Mutating a minibinder against a C40 family peptidase

The binder covers a patch of a gammaproteobacterial C40 family peptidase made up of a tryptophan-bearing loop, a short helix ending in a phenylalanine, the strand after it and the nearby C-terminal tail. Every structure and outcome described here comes from prediction, and none has been measured.

The target sequence is: MQIARDLIGVPYRYGGMDPDAGFDCSGLVYYSYRQRGVWVPRTASQQHQFATPVAASGLRPGDLVFFDTRGKVGHVGIYSGKGRFIHAPSGGGRVREEHLNKPYWRQRWLGGGNLLDG

The starting binder, 92 residues long, is: QSPVERVRNFYNNLHLIFKEVKDKKERKRAVEQAYRNSVRALELLGVATPELVAKMEELKEKALNAKSESEVASQGDLDELKALAAAAEAAQ

Folding the sequences together gives this model.
Amino acid sequence: MQIARDLIGVPYRYGGMDPDAGFDCSGLVYYSYRQRGVWVPRTASQQHQFATPVAASGLRPGDLVFFDTRGKVGHVGIYSGKGRFIHAPSGGGRVREEHLNKPYWRQRWLGGGNLLDG
Amino acid sequence: QSPVERVRNFYNNLHLIFKEVKDKKERKRAVEQAYRNSVRALELLGVATPELVAKMEELKEKALNAKSESEVASQGDLDELKALAAAAEAAQ
Repeated sequence: MQIARDLIGVPYRYGGMDPDAGFDCSGLVYYSYRQRGVWVPRTASQQHQFATPVAASGLRPGDLVFFDTRGKVGHVGIYSGKGRFIHAPSGGGRVREEHLNKPYWRQRWLGGGNLLDG
Repeated sequence: QSPVERVRNFYNNLHLIFKEVKDKKERKRAVEQAYRNSVRALELLGVATPELVAKMEELKEKALNAKSESEVASQGDLDELKALAAAAEAAQ
């Protein structure tokens, strides 16, 4: 979890998966887990299919959070506790922490995901 | 997601791991993780029957020993997984 927090401020970059080039949403997840020696798939949809489902009430820091932004799994972030998550927003900008309860994210909620070994 | 979708995800993950993870030790860990995640998802649905789990373990071992993608789970293996998942769901 601390690795993702250390990446706050890194610019969004479509297809990006390292802090020097910038991140897209799933690239942030990919990089963060790779720093812990854990492989995860590269795309948000694949990450959703790979992780064990977790209900919102069962989320722990480090779990993945998934959203429908393209009619399917279009966005992913990393749960940081207390109803918040860290992500690289696709509308440009920078890695940041947001609340799951914001209307935009609540309306698009698809579920959580757990990686059993991290 | 349904039990059938879960086993399709497992099948897809085994192939994806073989394509993307070239280091043998890392690939072993990723294959084992895909297996554990998928079995757990099926347990949460109440459909992790011994028959289904045994087939999934067989495919995990097959993927661990594969030297080419053609030796990873086949379409016939996927068809068998789907049949086992559907049978488990029907028995609930």

The binder uses two helices. Its L16 and I17 in helix 1, V21 in the following loop and A30 in helix 2 surround target W39, while its N13, Q33 and A34 gather around target F50. All mutations are in the binder, and each mutant is built on and compared with the best design so far, which I call the template.

L16E/I17V, in helix 1, is predicted to destabilize the complex. Leucine 16 lies against target W39, P41 and Q46, whereas glutamate only grazes W39. Valine 17 keeps its W39 contact, but the binder shifts. A charge probably suits this largely nonpolar spot poorly.

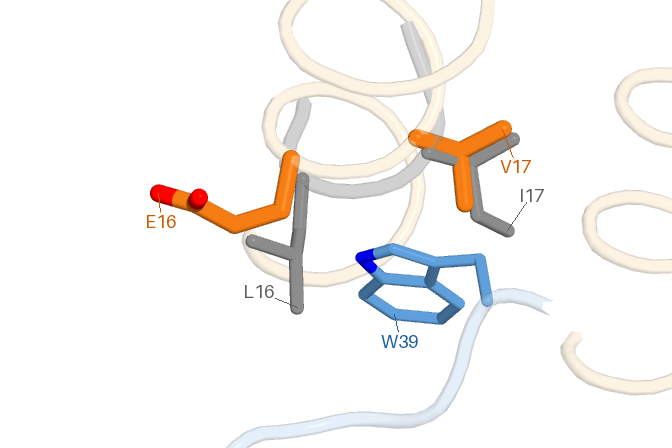
L16E/I17V beside target W39, with the old binder laid onto the new pose, old side chains in gray, new ones in orange and target residues in blue. Dashes in these pictures mark polar contacts in a single prediction; the text counts only contacts that most of the models share.

R29K/Q33H/A34L, in helix 2, is predicted to destabilize the complex strongly. Lysine and histidine gain hydrogen bonds to the target backbone at G37 and L115, respectively, and leucine stays on target F50. Position 33 leaves F50 and binder L16 loses target Q46, but these contacts hardly explain so large a drop.

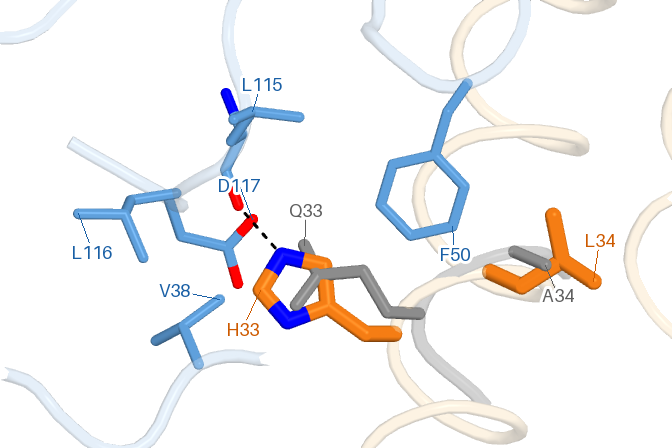
Q33H/A34L near target F50, L115 and L116.

With Q33W/A34Y, the prediction is a much less stable complex. Tryptophan trades target F50 for L115 and G118, tyrosine remains against F50, and binder N37 loses its hydrogen bond to the F50 backbone. Two large adjacent rings may crowd this site.

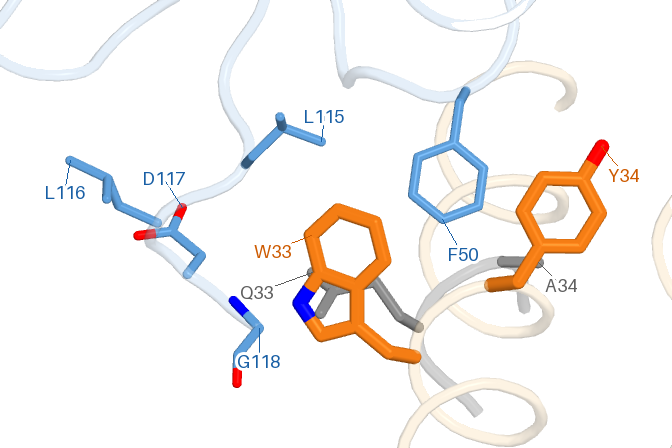
Q33W/A34Y with target F50, L115 and G118.

I17S/Q33R/N37Q is expected to destabilize the complex severely. The original residues touch target W39, F50 and T52, so both helices are altered at the interface. The mutant cannot be placed reliably, leaving its contacts unknown.

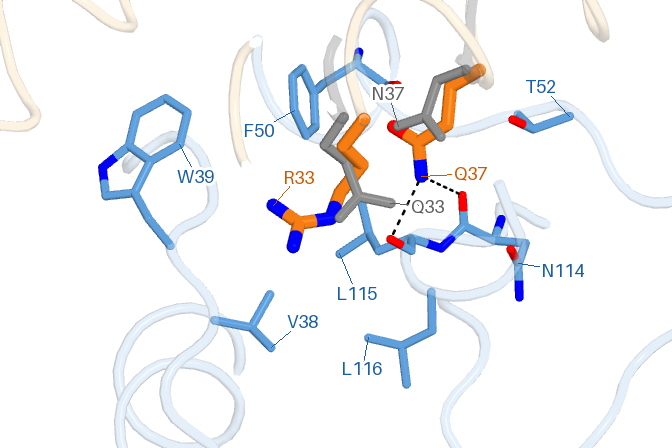
Q33R/N37Q near target F50, T52 and L115.

For E26A/R36E, the computed effect is destabilizing. Helix 2 gives up the salt bridges from E26 to target R34 and from R36 to target D117, and neither replacement finds a steady partner. The new glutamate may also repel D117.

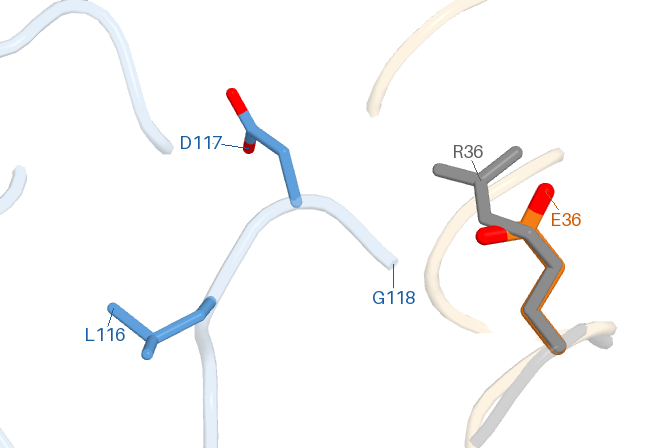
R36E beside target L116, D117 and G118.

L16F/A34G lowers the predicted stability of the complex. Phenylalanine reaches the same target residues as leucine, W39, P41 and Q46, while glycine almost loses touch with target F50. Removing the methyl group could cost both packing and helix stability, though the two mutations are not separated.

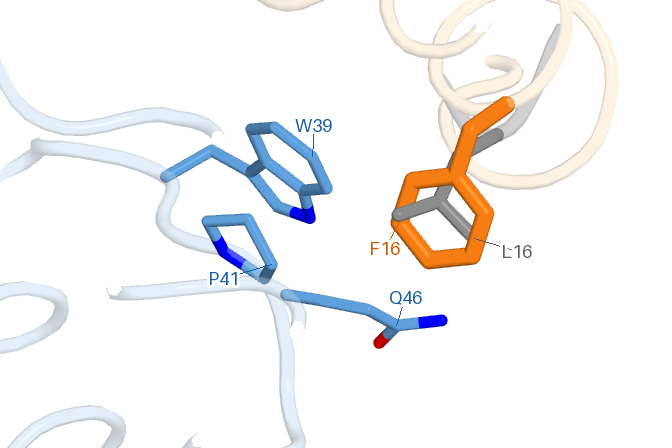
L16F against target W39, P41 and Q46.

N37L/L84E is predicted to stabilize the complex and becomes the template. Asparagine 37, in helix 2, hydrogen bonds to target T52 and the F50 backbone. Leucine instead nestles against target F50, L115 and G118, with a backbone hydrogen bond to T52. Position 84, in helix 4, has no steady target contact either way, so nonpolar packing at 37 is the likelier cause.

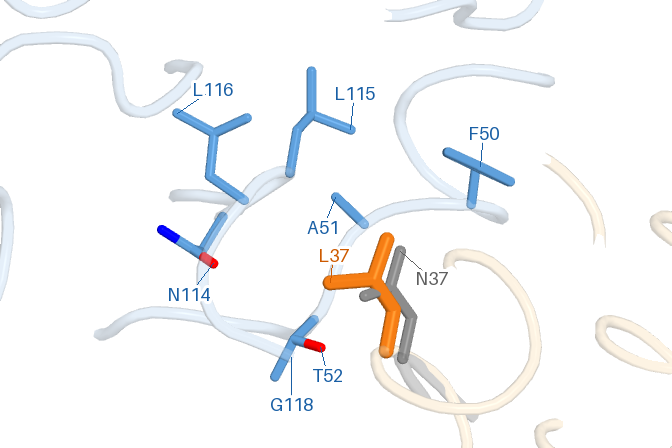
N37L among target F50, T52, L115 and G118.

E20L/R29P/Q33E is predicted to destabilize the complex sharply, and no dependable pose emerges. In the template, Q33 hydrogen bonds to the backbone of target L115 and L116, while E20 and R29 only brush the target. Proline within helix 2 may well disrupt the helix itself.

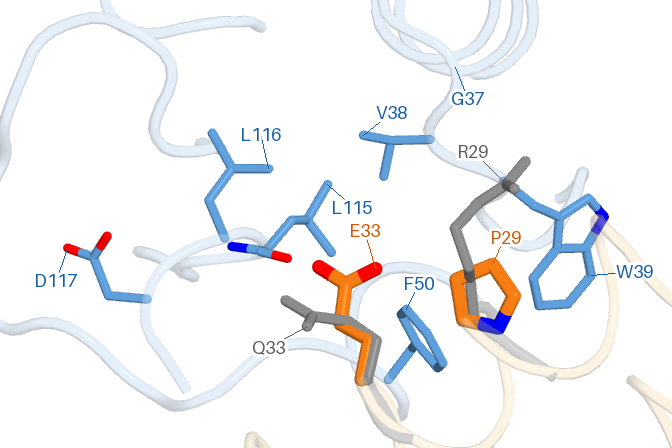
R29P/Q33E laid onto the template's pose, near target G37, L115 and L116.

R6K/L37N brings a large predicted destabilization. Lysine 6 scarcely reaches target P53, where arginine rests, and asparagine 37 swaps leucine's packing for its old hydrogen bonds. Since binder E84 is still present, this supports the case for leucine, although R6K may share the blame.

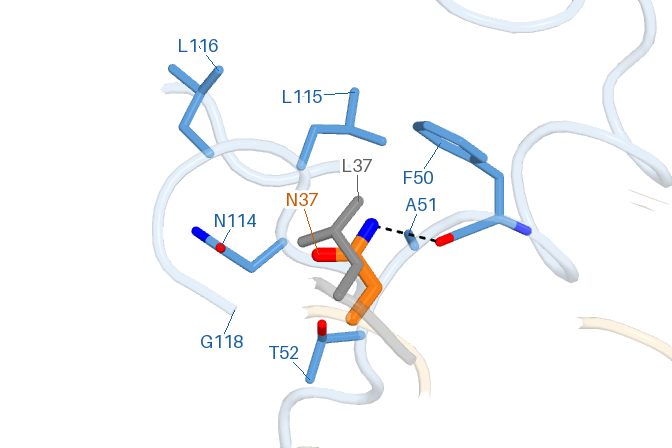
L37N with target F50, T52 and L115.

V21I/Q33H stabilizes the modelled complex, and both mutations are carried forward. Isoleucine keeps the loop against target W39 with a slightly larger side chain. Histidine retains glutamine's hydrogen bond to the target L115 backbone, drops the one to L116 and lays its ring on F50. Q33H also appeared in a much poorer mutant, so its surroundings seem to matter.

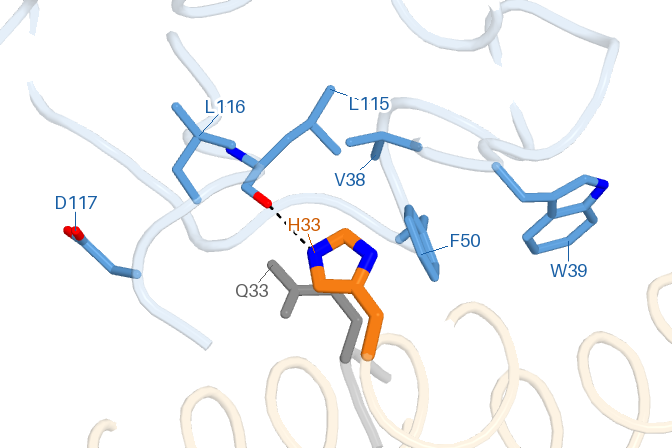
Q33H near target F50, L115 and L116.

Q1S/L37F is computed to destabilize the complex greatly. Serine loses most of the N-terminal contact with target Q49. Phenylalanine leaves target F50 and lies along L115, L116 and G118, suggesting that the ring does not fit where leucine bridges F50 and L115.

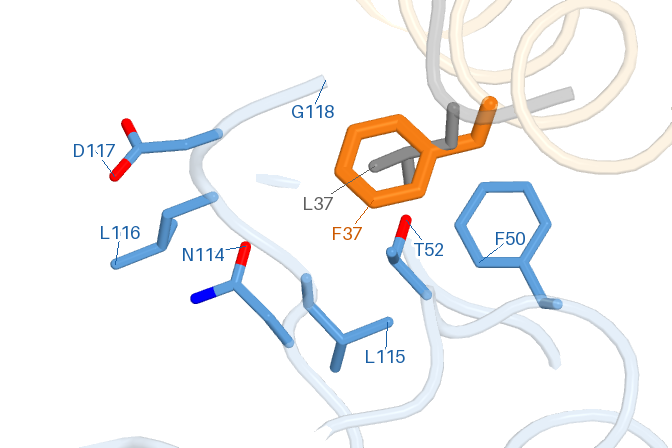
L37F beside target F50, L115, L116 and G118.

With R6E/N13H/R29T, the complex is predicted to be less stable. Glutamate loses arginine's hydrogen bond to the target Q49 backbone, histidine 13 moves from target W39 to Q49 and F50, and threonine drops a marginal contact with target G37. The lost hydrogen bond is one plausible cause.

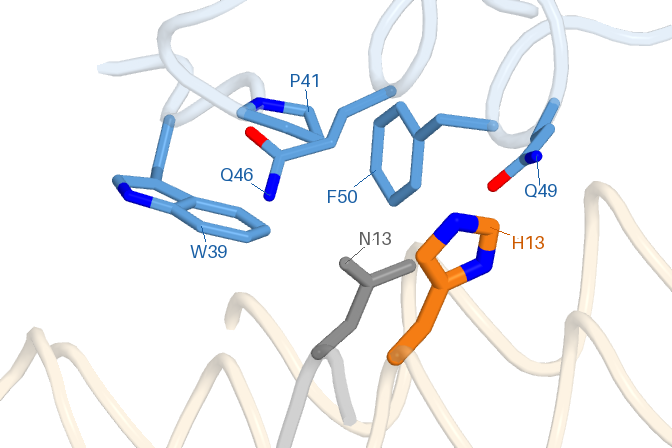
N13H among target W39, Q49 and F50.

E20Q/L37E is expected to destabilize the complex heavily. In the template, E20 of helix 1 hydrogen bonds to target Y30 and W39, and glutamine keeps only the W39 bond. Glutamate 37 still meets target F50 and L115 and even bonds to the L116 backbone, but that probably cannot repay the cost of putting a charge among nonpolar groups.

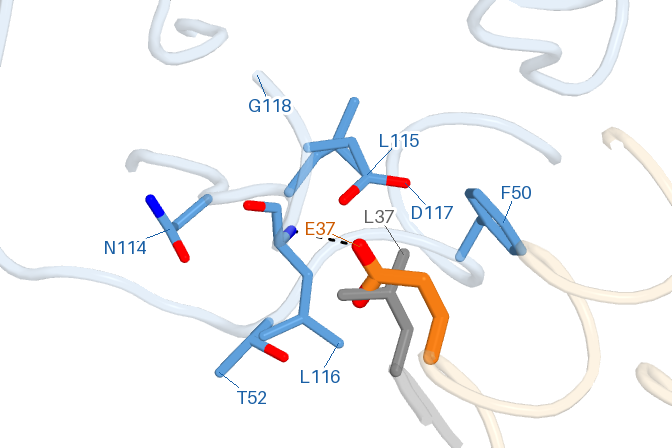
L37E against target F50, L115 and L116.

For E20D/A34N/L37I, the predicted destabilization is large, with no trustworthy pose to inspect. Aspartate may be too short to reach target Y30 and W39, asparagine puts a polar group near target F50, and branched isoleucine may fit differently from leucine. Any of these could contribute.

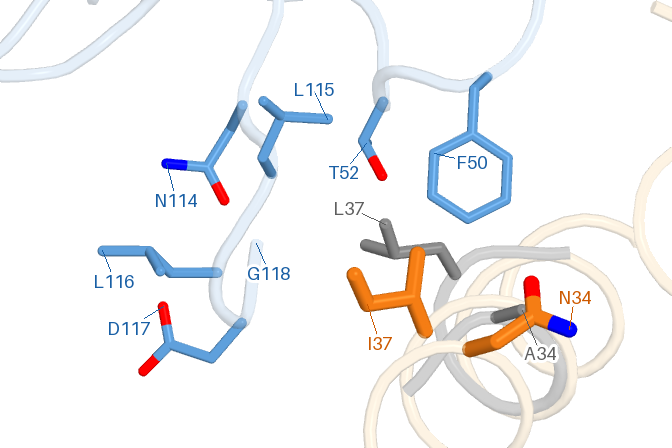
A34N/L37I near target F50, T52 and L115.

L16F/E20R/E26K strongly destabilizes the complex in the prediction, and its placement is uncertain. The template's L16 and E20 engage target W39, and its E26 pairs with target R34. Turning both acids into bases could replace attraction with repulsion.

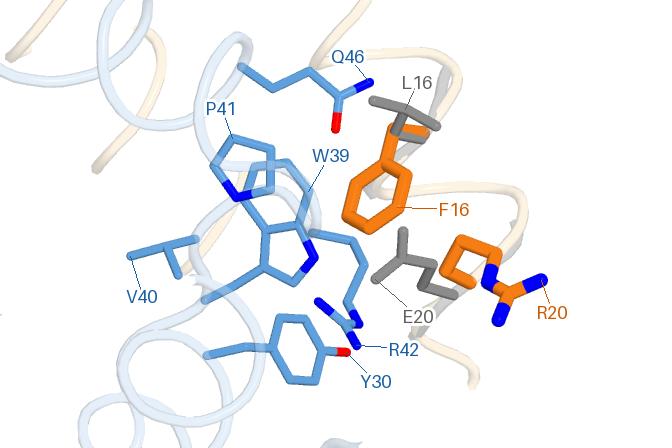
L16F/E20R laid onto the template's pose, near target Y30, W39 and R42.

H33N/T49S is predicted to destabilize the complex. Asparagine preserves the hydrogen bond to the target L115 backbone but loses histidine's contact with F50. Binder position 49 sits in a loop with no steady target contact, so the missing ring is the more likely reason.

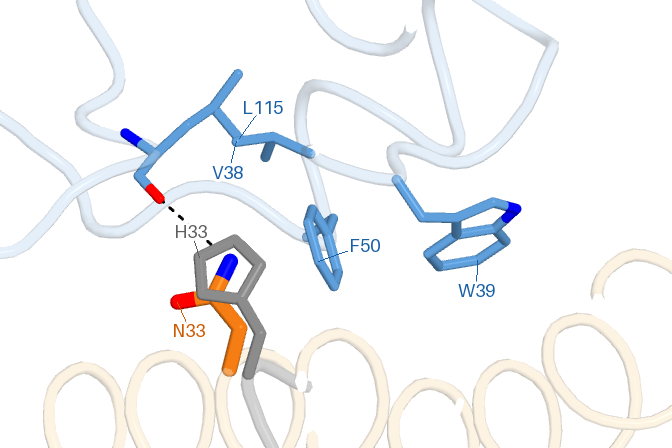
H33N beside target F50 and L115.

E5D/N13F/A34L is computed to stabilize the complex and gives the new template. Where asparagine 13 touches target W39, phenylalanine spreads across P41, Q46, Q49 and F50. Leucine 34 makes solid contact with target F50, which alanine only skims, and position 5 stays out of the interface. The added nonpolar contact apparently outweighs the loss of binder E20's hydrogen bonds. A34L fared badly in different company earlier, so it cannot be credited alone.

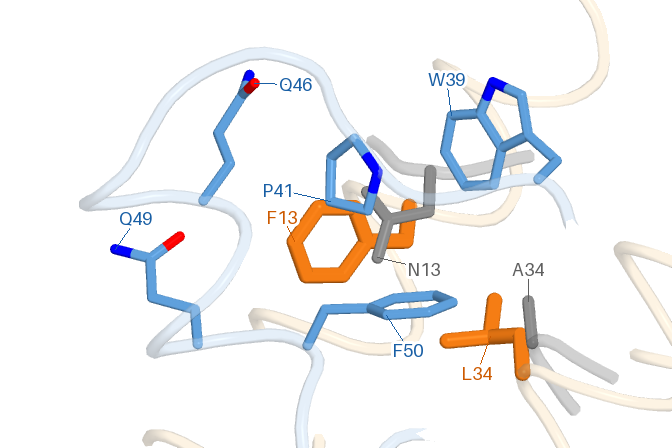
N13F/A34L with target P41, Q46, Q49 and F50.

L34F/L37N leaves the predicted complex far less stable. Phenylalanine still meets target F50, but asparagine abandons F50 and L115 and holds only T52, by a hydrogen bond. Binder H33 also comes off F50, so the cluster around that ring seems to loosen.

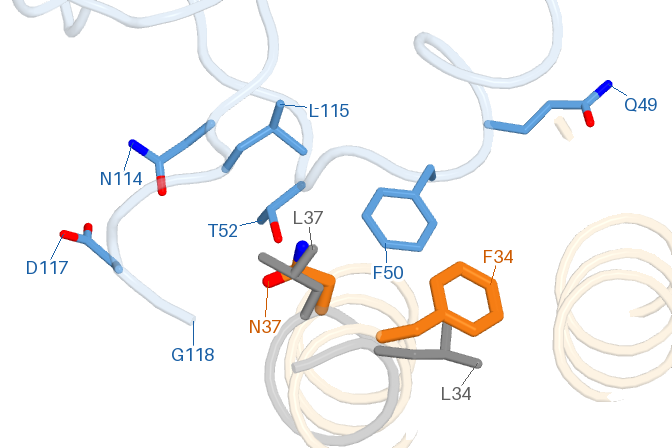
L34F/L37N near target F50, T52 and L115.

N9K/L44R is predicted to destabilize the complex substantially. Lysine 9 rests on target Q49 as asparagine does. Arginine 44, in helix 2, replaces a glancing contact by leaning on target T52 and bonding to the P53 backbone, while binder R6 loses P53. The two arginines may compete, but the contacts leave the size of the loss unexplained.

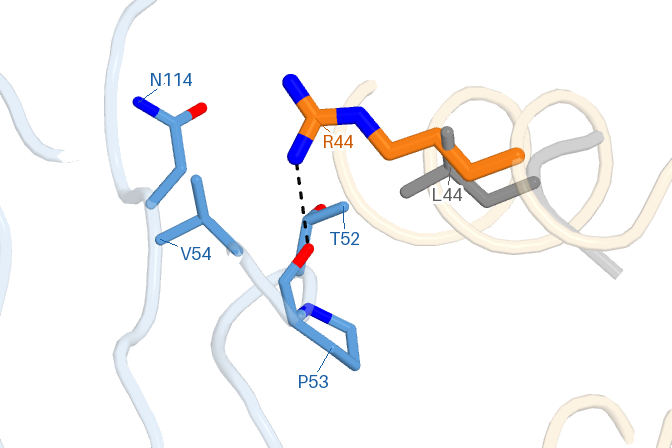
L44R beside target T52 and P53.

The best design combines E5D/N13F/V21I/Q33H/A34L/N37L/L84E. Its interface is modelled with confidence, and its complex is predicted to be far more stable than the starting one.

Its sequence is: QSPVDRVRNFYNFLHLIFKEIKDKKERKRAVEHLYRLSVRALELLGVATPELVAKMEELKEKALNAKSESEVASQGDLDELKAEAAAAEAAQ

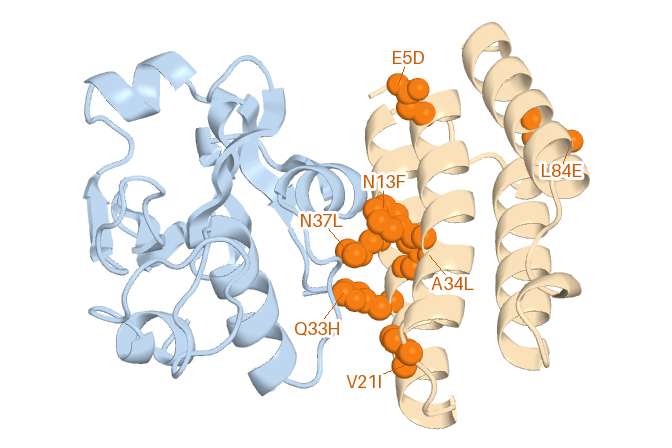
The whole final complex, with the target in pale blue, the binder in pale orange and side chains that differ from the start as orange spheres.

For this target, the predictions favor nonpolar enclosure of F50 by binder F13, H33, L34 and L37. Position 37 has the most consistent evidence: leucine spans target F50 and L115, and every mutant that replaces it does much worse, though always alongside other mutations. At 33, histidine offers both a ring for F50 and a hydrogen bond to the target backbone. Binder L16, I17, I21 and A30 supply aliphatic cover for target W39, while binder R6, N9 and R40 line the edge at target Q49, T52 and P53.

The predictions argue against acidic residues at binder positions 6, 16 and 37, aromatic rings at 34 and 37, proline or glycine in the contacting stretch of helix 2, and charge reversals opposite target R34 and D117. They also give little reward for extra hydrogen bonds that come at the expense of packing around target F50.